Scientist: The target is an aminotransferase class I/class II large domain-containing protein from a marine sediment metagenome, possibly just one domain of it: MNNYLKDVGTDGLIKKRDKVKALLKARYEKINAELRKIKNSDISVDPNAGGFFVFVNLNPKKFRANDFADHLLKKYKVGVIPIEKPKDNINGIRIAYCSIDLTQITEFVNRIKLALVDY

The starting binder is a nanobody, numbered sequentially along its chain: QVQLQESGGGLVQPGGSLRLSCAASGSTSSIRVRGWYRQAPGKQREQVATITRAGDTLYADSVKGRFTISRDNAKNTVYLQMNSLKPEDTAVYYCNAGYRDSYGIRRESWGQGTQVTVSS

Backbone model:
Amino acid sequence: MNNYLKDVGTDGLIKKRDKVKALLKARYEKINAELRKIKNSDISVDPNAGGFFVFVNLNPKKFRANDFADHLLKKYKVGVIPIEKPKDNINGIRIAYCSIDLTQITEFVNRIKLALVDY
Amino acid sequence: QVQLQESGGGLVQPGGSLRLSCAASGSTSSIRVRGWYRQAPGKQREQVATITRAGDTLYADSVKGRFTISRDNAKNTVYLQMNSLKPEDTAVYYCNAGYRDSYGIRRESWGQGTQVTVSS
Repeated sequence: MNNYLKDVGTDGLIKKRDKVKALLKARYEKINAELRKIKNSDISVDPNAGGFFVFVNLNPKKFRANDFADHLLKKYKVGVIPIEKPKDNINGIRIAYCSIDLTQITEFVNRIKLALVDY
Repeated sequence: QVQLQESGGGLVQPGGSLRLSCAASGSTSSIRVRGWYRQAPGKQREQVATITRAGDTLYADSVKGRFTISRDNAKNTVYLQMNSLKPEDTAVYYCNAGYRDSYGIRRESWGQGTQVTVSS
């Protein structure tokens, strides 16, 4: 009787996948909640951002996404992906939250808040 | 160019008050934002209070209700009124100004710093 052909690697992979999914969900929920607490009428968190990203729209009359991303990086050492597509009315920053440890999200968002104020 | 000069630091007992001043000179009409930052030994420099050209203010949570940033545009000076001081407020305080040069590039100026020590 050969009952021991267990795929221990498959069980380990499933557990690792489930842990990653839970971590990504926790990071998304935290960063989304923290960003939405920013009281600034010139920004909005895009509810339709895809997959592993959060997108923050910036008022194009006050912010150029490329300039804002550069300011955020140089002064606050926070990296984001700026998107400026004026013909499509897109001006904002894309945040890859999968790369931000859960314990760092509050400081990450605080630095964005500071950069919005001193832009 | 914008030059900044702080004054008003010193030694004070817990619960006391100090007022810091930061005078700006040079191309002051180009300044968009002024602020106070502080750095305690062994710690990273942190934002304390910010005031924009439009008069909007932002405070660090640790100083809300105790510190007030204000400005006197005629003197090109910003102030930090620090009340109910705690030993945790001990740091070098720096003023900062953000401006855009004639090419539209963001620039910053920093003062040299003024020491604030809160100790019995």

What is the site like?

Colleague: It is mostly helical. One stretch of the target supplies Asp67, His71, Lys75 and Tyr76, and another runs from Glu107 through Leu114 to Asp118, followed by the terminal Tyr119. All structures and binding effects here are computed, not measured. Each trial is compared with the reference, the best design so far.

Scientist: The first trial is Thr50→Ile, in CDR2, where the threonine only grazes target Val117. What happens?

Colleague: Computed binding goes up, and this becomes the reference. Ile50 rests against target Tyr76, so added nonpolar contact may be the reason. Binder Gln47 also gains a hydrogen bond to the backbone of target Lys75, and binder Leu58 reaches target Glu107.

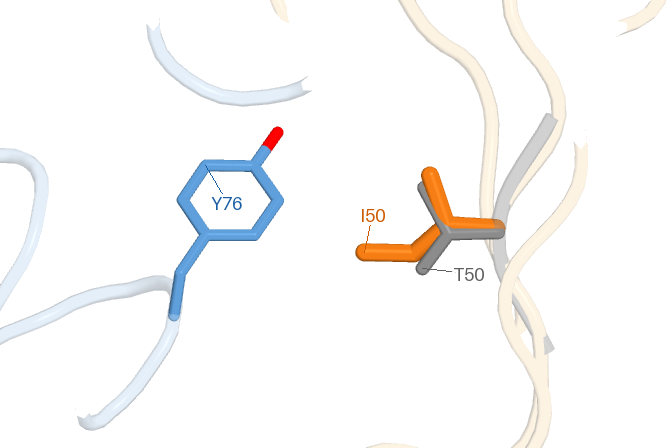
Thr50→Ile beside target Tyr76, with the old binder overlaid on the new pose; old side chains are gray, new ones orange and target residues blue. Here and below, any dashes link polar atoms that lie close in one sampled model; the text counts only contacts that most of the models share.

Scientist: Next is Thr57→Ile/Gly98→Arg. Thr57 in CDR2 hydrogen-bonds through its backbone to target Asn110, while Gly98 in CDR3 lies at the fringe of target Lys75 and Asp118.

Colleague: The pair brings a large predicted loss. The binder can no longer be placed reliably, so there are no new contacts to interpret, and this trial cannot separate the two substitutions.

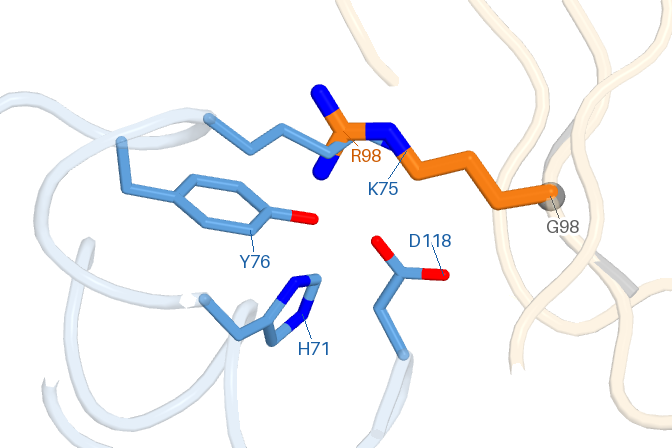
Gly98→Arg overlaid on the earlier pose, near target His71, Lys75, Tyr76 and Asp118.

Scientist: What about Asp56→Ser? That CDR2 aspartate forms a salt bridge with target Lys113.

Colleague: Predicted affinity decreases sharply, and the binding mode becomes uncertain. Serine presumably gives up the charge pairing while being too small to offer another contact in exchange.

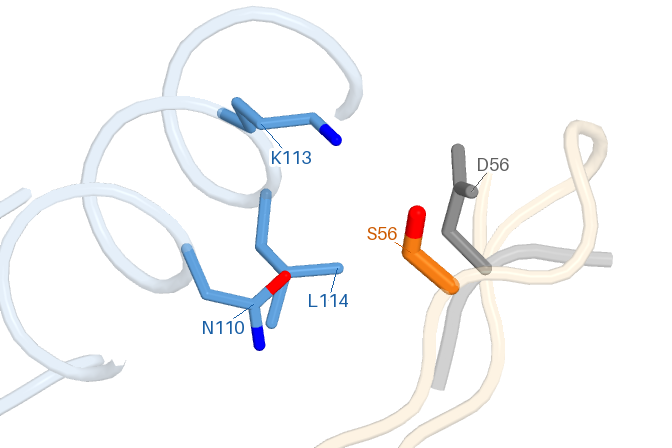
Asp56→Ser with target Asn110, Lys113 and Leu114.

Scientist: Now Val33→Thr/Gly98→Arg. Val33 in CDR1 leans on target Asp118, and Gly98 again has only marginal contact.

Colleague: This design is superior by the score, and both substitutions are carried forward. Thr33 keeps the contact with target Asp118 and adds a hydrogen bond. Arg98 forms a salt bridge to that aspartate, hydrogen-bonds to target Tyr76 and lies along target Lys75, despite their like charges. Binder Arg106 now pairs with target Asp67, while binder Ile50 leaves Tyr76. Giving the carboxylate of Asp118 polar partners plausibly drives the gain, though neither substitution can claim it alone.

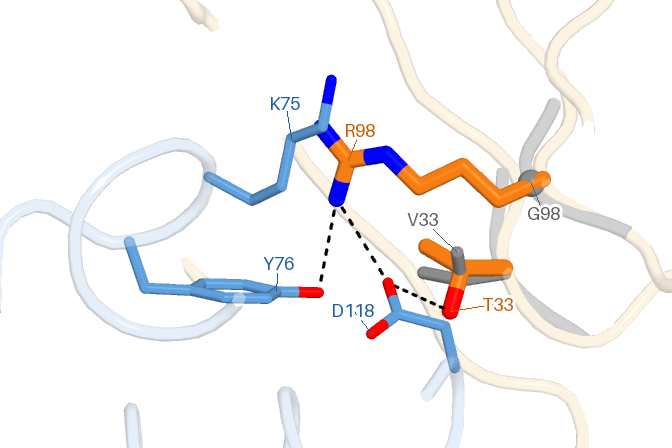
Val33→Thr/Gly98→Arg with target Lys75, Tyr76 and Asp118.

Scientist: And Thr57→Ile by itself, at the residue whose backbone bonds to target Asn110?

Colleague: Computed binding goes down steeply, with no dependable model of the complex. The contacts don't explain it, since isoleucine has the same backbone groups. In this setting, the substitution is enough to cause a loss.

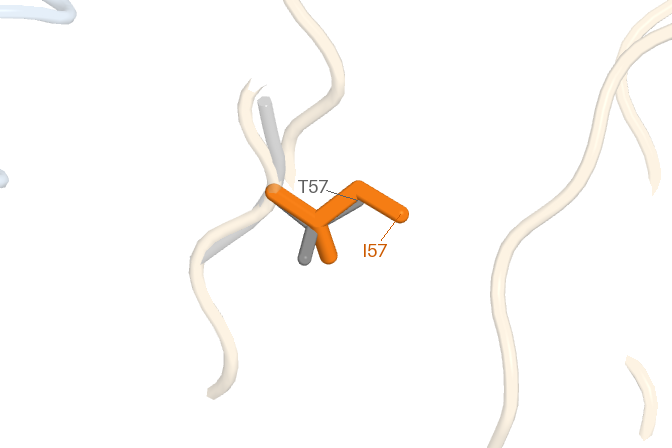
Thr57→Ile overlaid on the earlier pose, with no target residue close enough to draw.

Scientist: How does Thr52→Phe fare? Thr52 in CDR2 sits against target Leu114 and Val117.

Colleague: It is far inferior by the score, and its placement is unresolved. The neighbors are hydrophobic, but an aromatic ring probably needs more room than they leave.

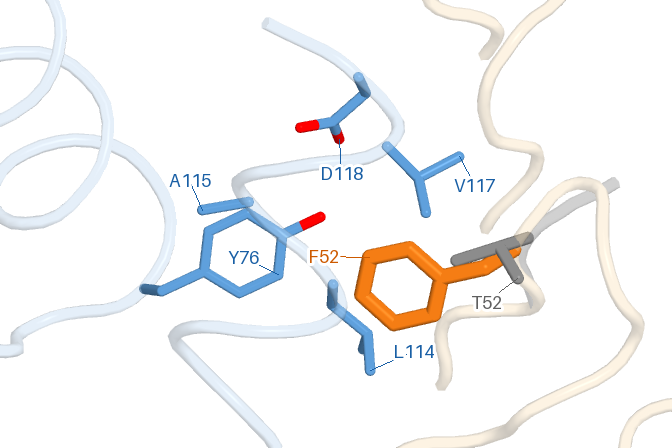
Thr52→Phe overlaid on the earlier pose, among target Tyr76, Leu114, Ala115, Val117 and Asp118.

Scientist: Take Arg34→Met/Arg106→Leu. Arg34 in CDR1 has no lasting contact with the target. Arg106 in CDR3 pairs with target Asp67 and touches target Tyr119.

Colleague: Predicted affinity is essentially unchanged, so the reference stays. Met34 makes no lasting contact either, while Leu106 lies against target Asp118 and Tyr119. Binder Ile50 regains target Tyr76, and binder Arg32 loses a hydrogen bond to the Tyr119 backbone. New packing may offset the lost polar contacts, which suggests the Asp67 salt bridge is replaceable.

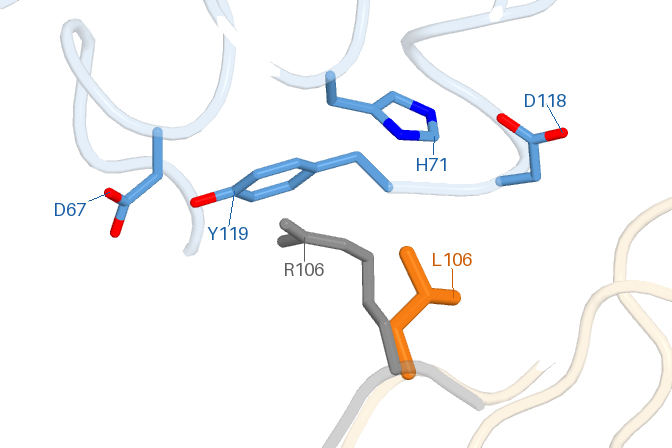
Arg106→Leu with target Asp67, His71, Asp118 and Tyr119.

Scientist: Then comes Asp56→Val/Leu58→Thr. Asp56 pairs with target Lys113, and Leu58 in CDR2 nestles among target Tyr76, Arg111 and Leu114.

Colleague: There is a heavy predicted loss, and no trustworthy pose emerges. Valine removes the salt bridge and may be too short to compensate, while threonine puts a smaller, polar group where leucine fitted. Either could be responsible.

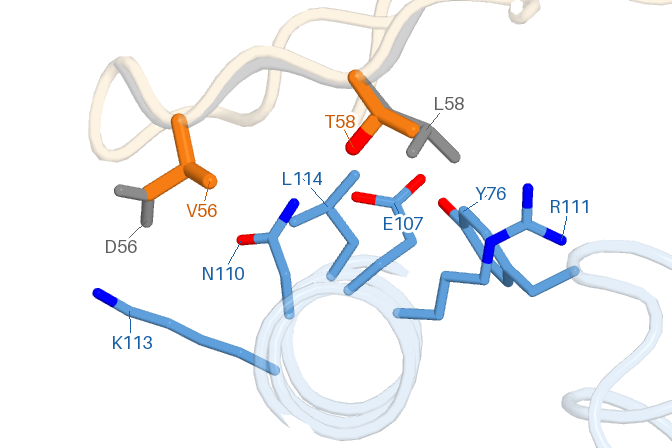
Asp56→Val/Leu58→Thr overlaid on the earlier pose, near target Tyr76, Asn110, Arg111, Lys113 and Leu114.

Scientist: What of Thr33→Val/Arg98→Gly/Arg106→Tyr? Thr33 and Arg98 both hold target Asp118, and Arg106 pairs with target Asp67.

Colleague: Computed binding goes down a long way, leaving the arrangement in doubt. The reversions at 33 and 98 remove the hydroxyl and charge that served Asp118, a likely cost. The tyrosine's share is unknown.

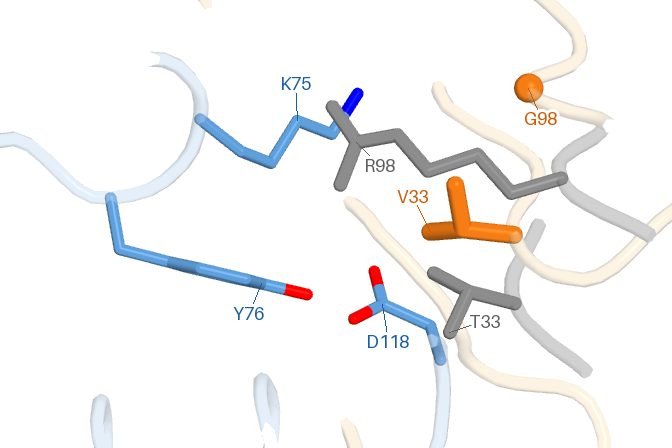
Thr33→Val/Arg98→Gly with target Lys75, Tyr76 and Asp118.

Scientist: Suppose Ile50→Thr restores the starting residue there. The isoleucine now contacts target Leu114.

Colleague: Predicted affinity decreases greatly, and the binder finds no convincing position. With the rest of CDR2 as it stands, the interface seems to depend on the nonpolar contact that isoleucine supplies.

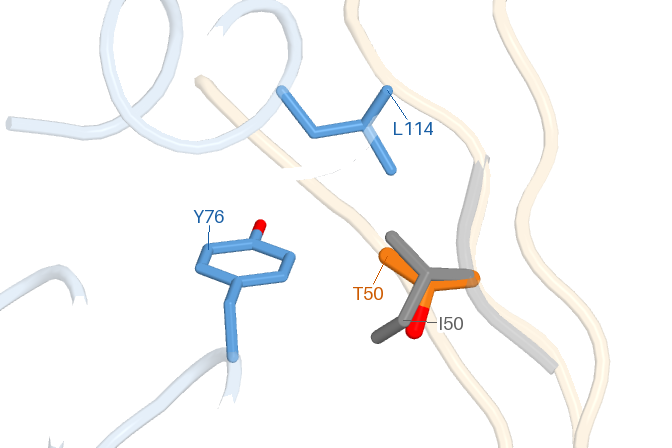
Ile50→Thr overlaid on the earlier pose, beside target Tyr76 and Leu114.

Scientist: How about Leu58→Phe, replacing the leucine among target Tyr76, Arg111 and Leu114?

Colleague: The variant is much inferior by the score. Phe58 touches target Asn110 and Leu114 but no longer Tyr76 or Arg111, and binder Thr57 loses its backbone hydrogen bond to Asn110. The ring apparently cannot sit where leucine does and disturbs the neighboring backbone.

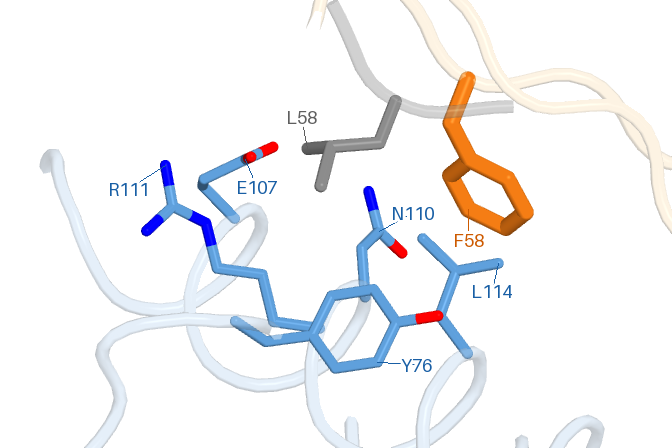
Leu58→Phe with target Tyr76, Glu107, Asn110, Arg111 and Leu114.

Scientist: Next, Thr52→Leu/Arg53→Gln. Thr52 meets target Leu114 and Val117, and its CDR2 neighbor Arg53 just brushes Val117.

Colleague: A large predicted loss follows. Leu52 keeps the same partners, and Gln53 has no persistent contact. Although binder Ile50 and Asp56 gain some packing, binder Arg32 no longer rests on target Val117 and Asp118, nor binder Thr33 on Asp118. The bulkier leucine may push CDR1 away, but the glutamine could contribute too.

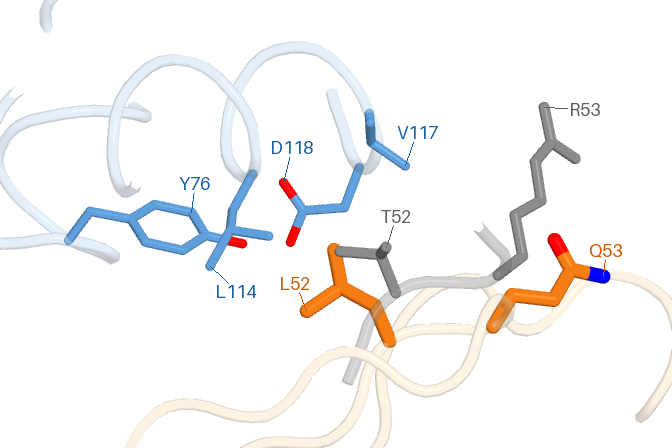
Thr52→Leu/Arg53→Gln with target Tyr76, Leu114, Val117 and Asp118.

Scientist: What does Arg98→Lys do? The arginine pairs with target Asp118, hydrogen-bonds to target Tyr76 and lies along target Lys75.

Colleague: Computed binding goes down markedly, and the pose becomes unreliable. Positive charge alone seems insufficient. Arginine's broad guanidinium group can span Asp118 and Tyr76, which lysine's compact amino group probably cannot.

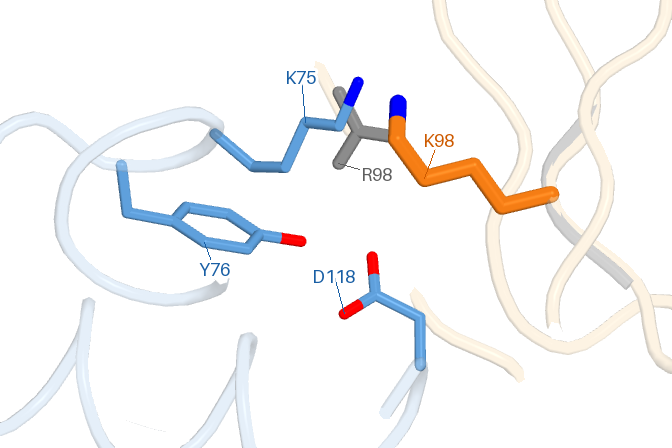
Arg98→Lys overlaid on the earlier pose, near target Lys75, Tyr76 and Asp118.

Scientist: And Arg98→Glu/Arg100→Met? Arg98 has those same contacts, and Arg100 in CDR3 hydrogen-bonds to the backbone of target Tyr119.

Colleague: Predicted affinity decreases severely, with no credible placement. Glutamate might suit target Lys75, but it would probably repel target Asp118, and methionine cannot donate arginine's side-chain hydrogen bonds. Their separate costs are unclear.

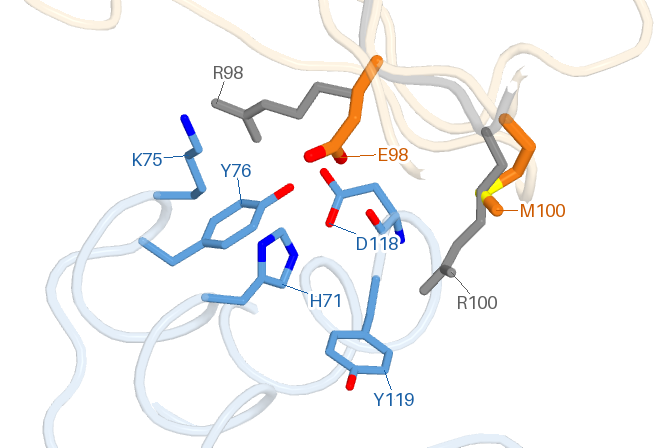
Arg98→Glu/Arg100→Met overlaid on the earlier pose, near target His71, Lys75, Tyr76, Asp118 and Tyr119.

Scientist: Consider Thr33→Leu/Leu58→Thr/Arg106→Gln. The old residues respectively bond to target Asp118, sit among target Tyr76, Arg111 and Leu114, and pair with target Asp67.

Colleague: This combination is far inferior by the score and yields no firm pose. It removes a hydroxyl, a hydrophobic side chain and a charge together. Both designs with Thr58 have fared poorly, but that substitution is not isolated in either.

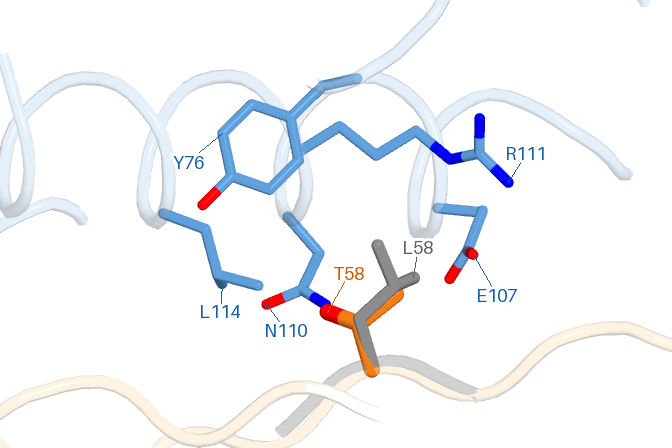
Leu58→Thr overlaid on the earlier pose, near target Tyr76, Glu107, Asn110, Arg111 and Leu114.

Scientist: What happens with Ile50→Gly, at the residue touching target Leu114?

Colleague: The predicted loss is large, and the complex is poorly defined. Glycine likely leaves a gap at the interface and may also loosen the binder's backbone.

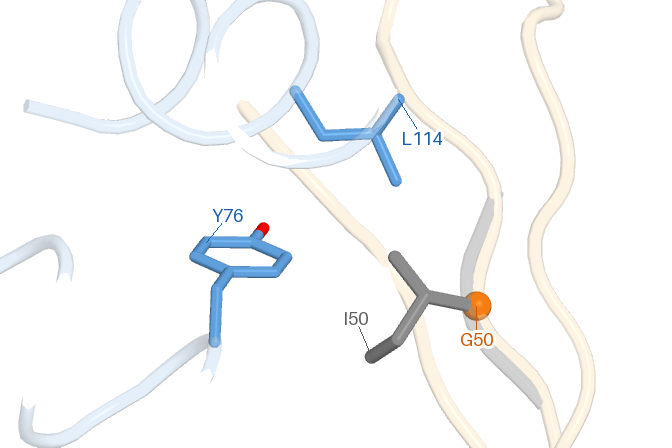
Ile50→Gly overlaid on the earlier pose, beside target Tyr76 and Leu114.

Scientist: Now Ile50→Thr/Asp56→Leu/Thr57→Ile. Ile50 contacts target Leu114, Asp56 pairs with target Lys113, and the Thr57 backbone bonds to target Asn110.

Colleague: Predicted affinity increases, making this the reference. Leu56 spreads across target Asn110, Lys113 and Leu114, Ile57 keeps the backbone bond, and Thr50 only skims target Tyr76 and Leu114. The substitutions at 50 and 57 each lost heavily alone, so their effects depend on context. Leu56 may compensate by covering Leu114 and the hydrocarbon part of Lys113, though this trial does not isolate it.

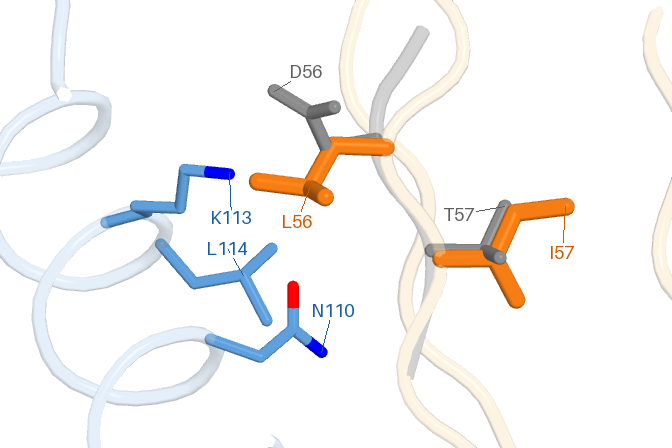
Asp56→Leu/Thr57→Ile with target Asn110, Lys113 and Leu114.

Scientist: How does Leu56→Ile compare, given that the leucine touches target Asn110, Lys113 and Leu114?

Colleague: Computed binding goes down substantially. Ile56 keeps Lys113 and Leu114 but misses Asn110, and binder Arg32 loses a hydrogen bond to the backbone of target Val117. The isomers are similarly hydrophobic, so shape is the likely cause. Isoleucine branches next to the backbone, as does the valine tried here earlier, whereas leucine branches farther out.

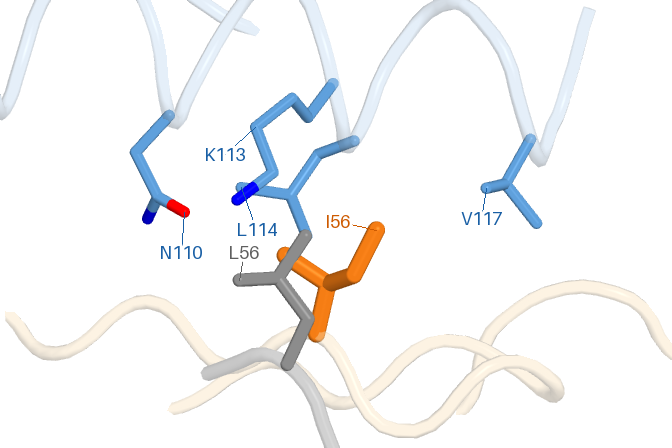
Leu56→Ile with target Asn110, Lys113, Leu114 and Val117.

Scientist: What about Ala54→Asp/Ile57→Leu? Ala54 in CDR2 has no sustained target contact, and Ile57 makes the backbone bond to target Asn110.

Colleague: That gives a predicted gain, and both substitutions are kept. Asp54 lightly touches target Val117, Leu57 preserves the backbone bond, and binder Thr50 and Thr52 both settle against target Leu114. The benefit may come indirectly from a better seating of CDR2, and it cannot be assigned to either substitution.

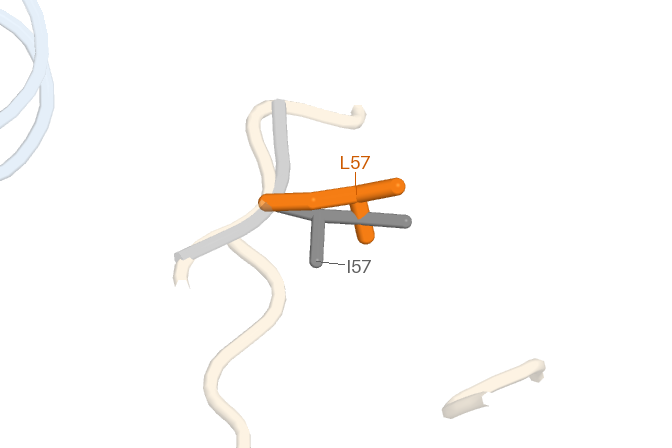
Ile57→Leu, with no target residue close enough to draw.

Scientist: Which design comes out best overall?

Colleague: That last one, which is far superior to the start by the score and has a confidently predicted interface. Its net changes are Val33→Thr/Ala54→Asp/Asp56→Leu/Thr57→Leu/Gly98→Arg, giving this sequence: QVQLQESGGGLVQPGGSLRLSCAASGSTSSIRTRGWYRQAPGKQREQVATITRDGLLLYADSVKGRFTISRDNAKNTVYLQMNSLKPEDTAVYYCNARYRDSYGIRRESWGQGTQVTVSS

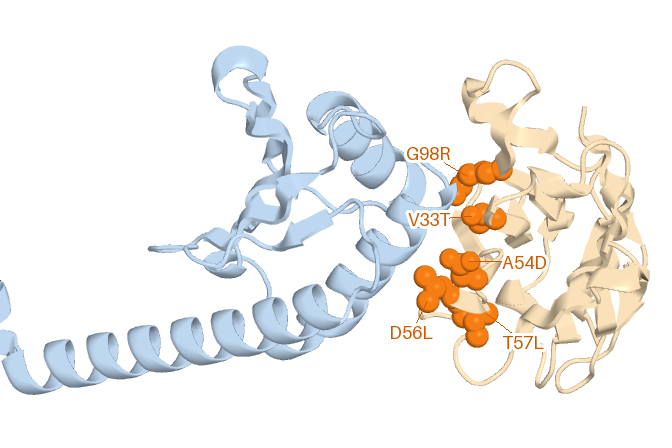
The whole final complex, with the target pale blue, the binder pale orange and side chains that differ from the start as orange spheres.

Scientist: So what does this target want from a binder?

Colleague: The predictions favor polar partners around target Asp118 and closely fitted packing around target Leu114. For Asp118, they favor a small hydrogen-bond donor at binder position 33 and arginine at 98, which also reaches target Tyr76. Binder Arg32 and Arg100 bond to the backbone at the target's end, and binder Glu108 pairs with target Lys75. Position 106 appears more tolerant, accepting arginine or leucine.

Around Leu114, they favor leucines at binder positions 56 and 58, a compact threonine at 52, and a backbone at 57 placed to bond with target Asn110. Position 50 prefers isoleucine in the original CDR2 but accepts threonine once 56 and 57 have changed. The predictions argue against aromatic rings at 52 or 58, glycine at 50, serine or isoleucine at 56, and even the conservative lysine at 98.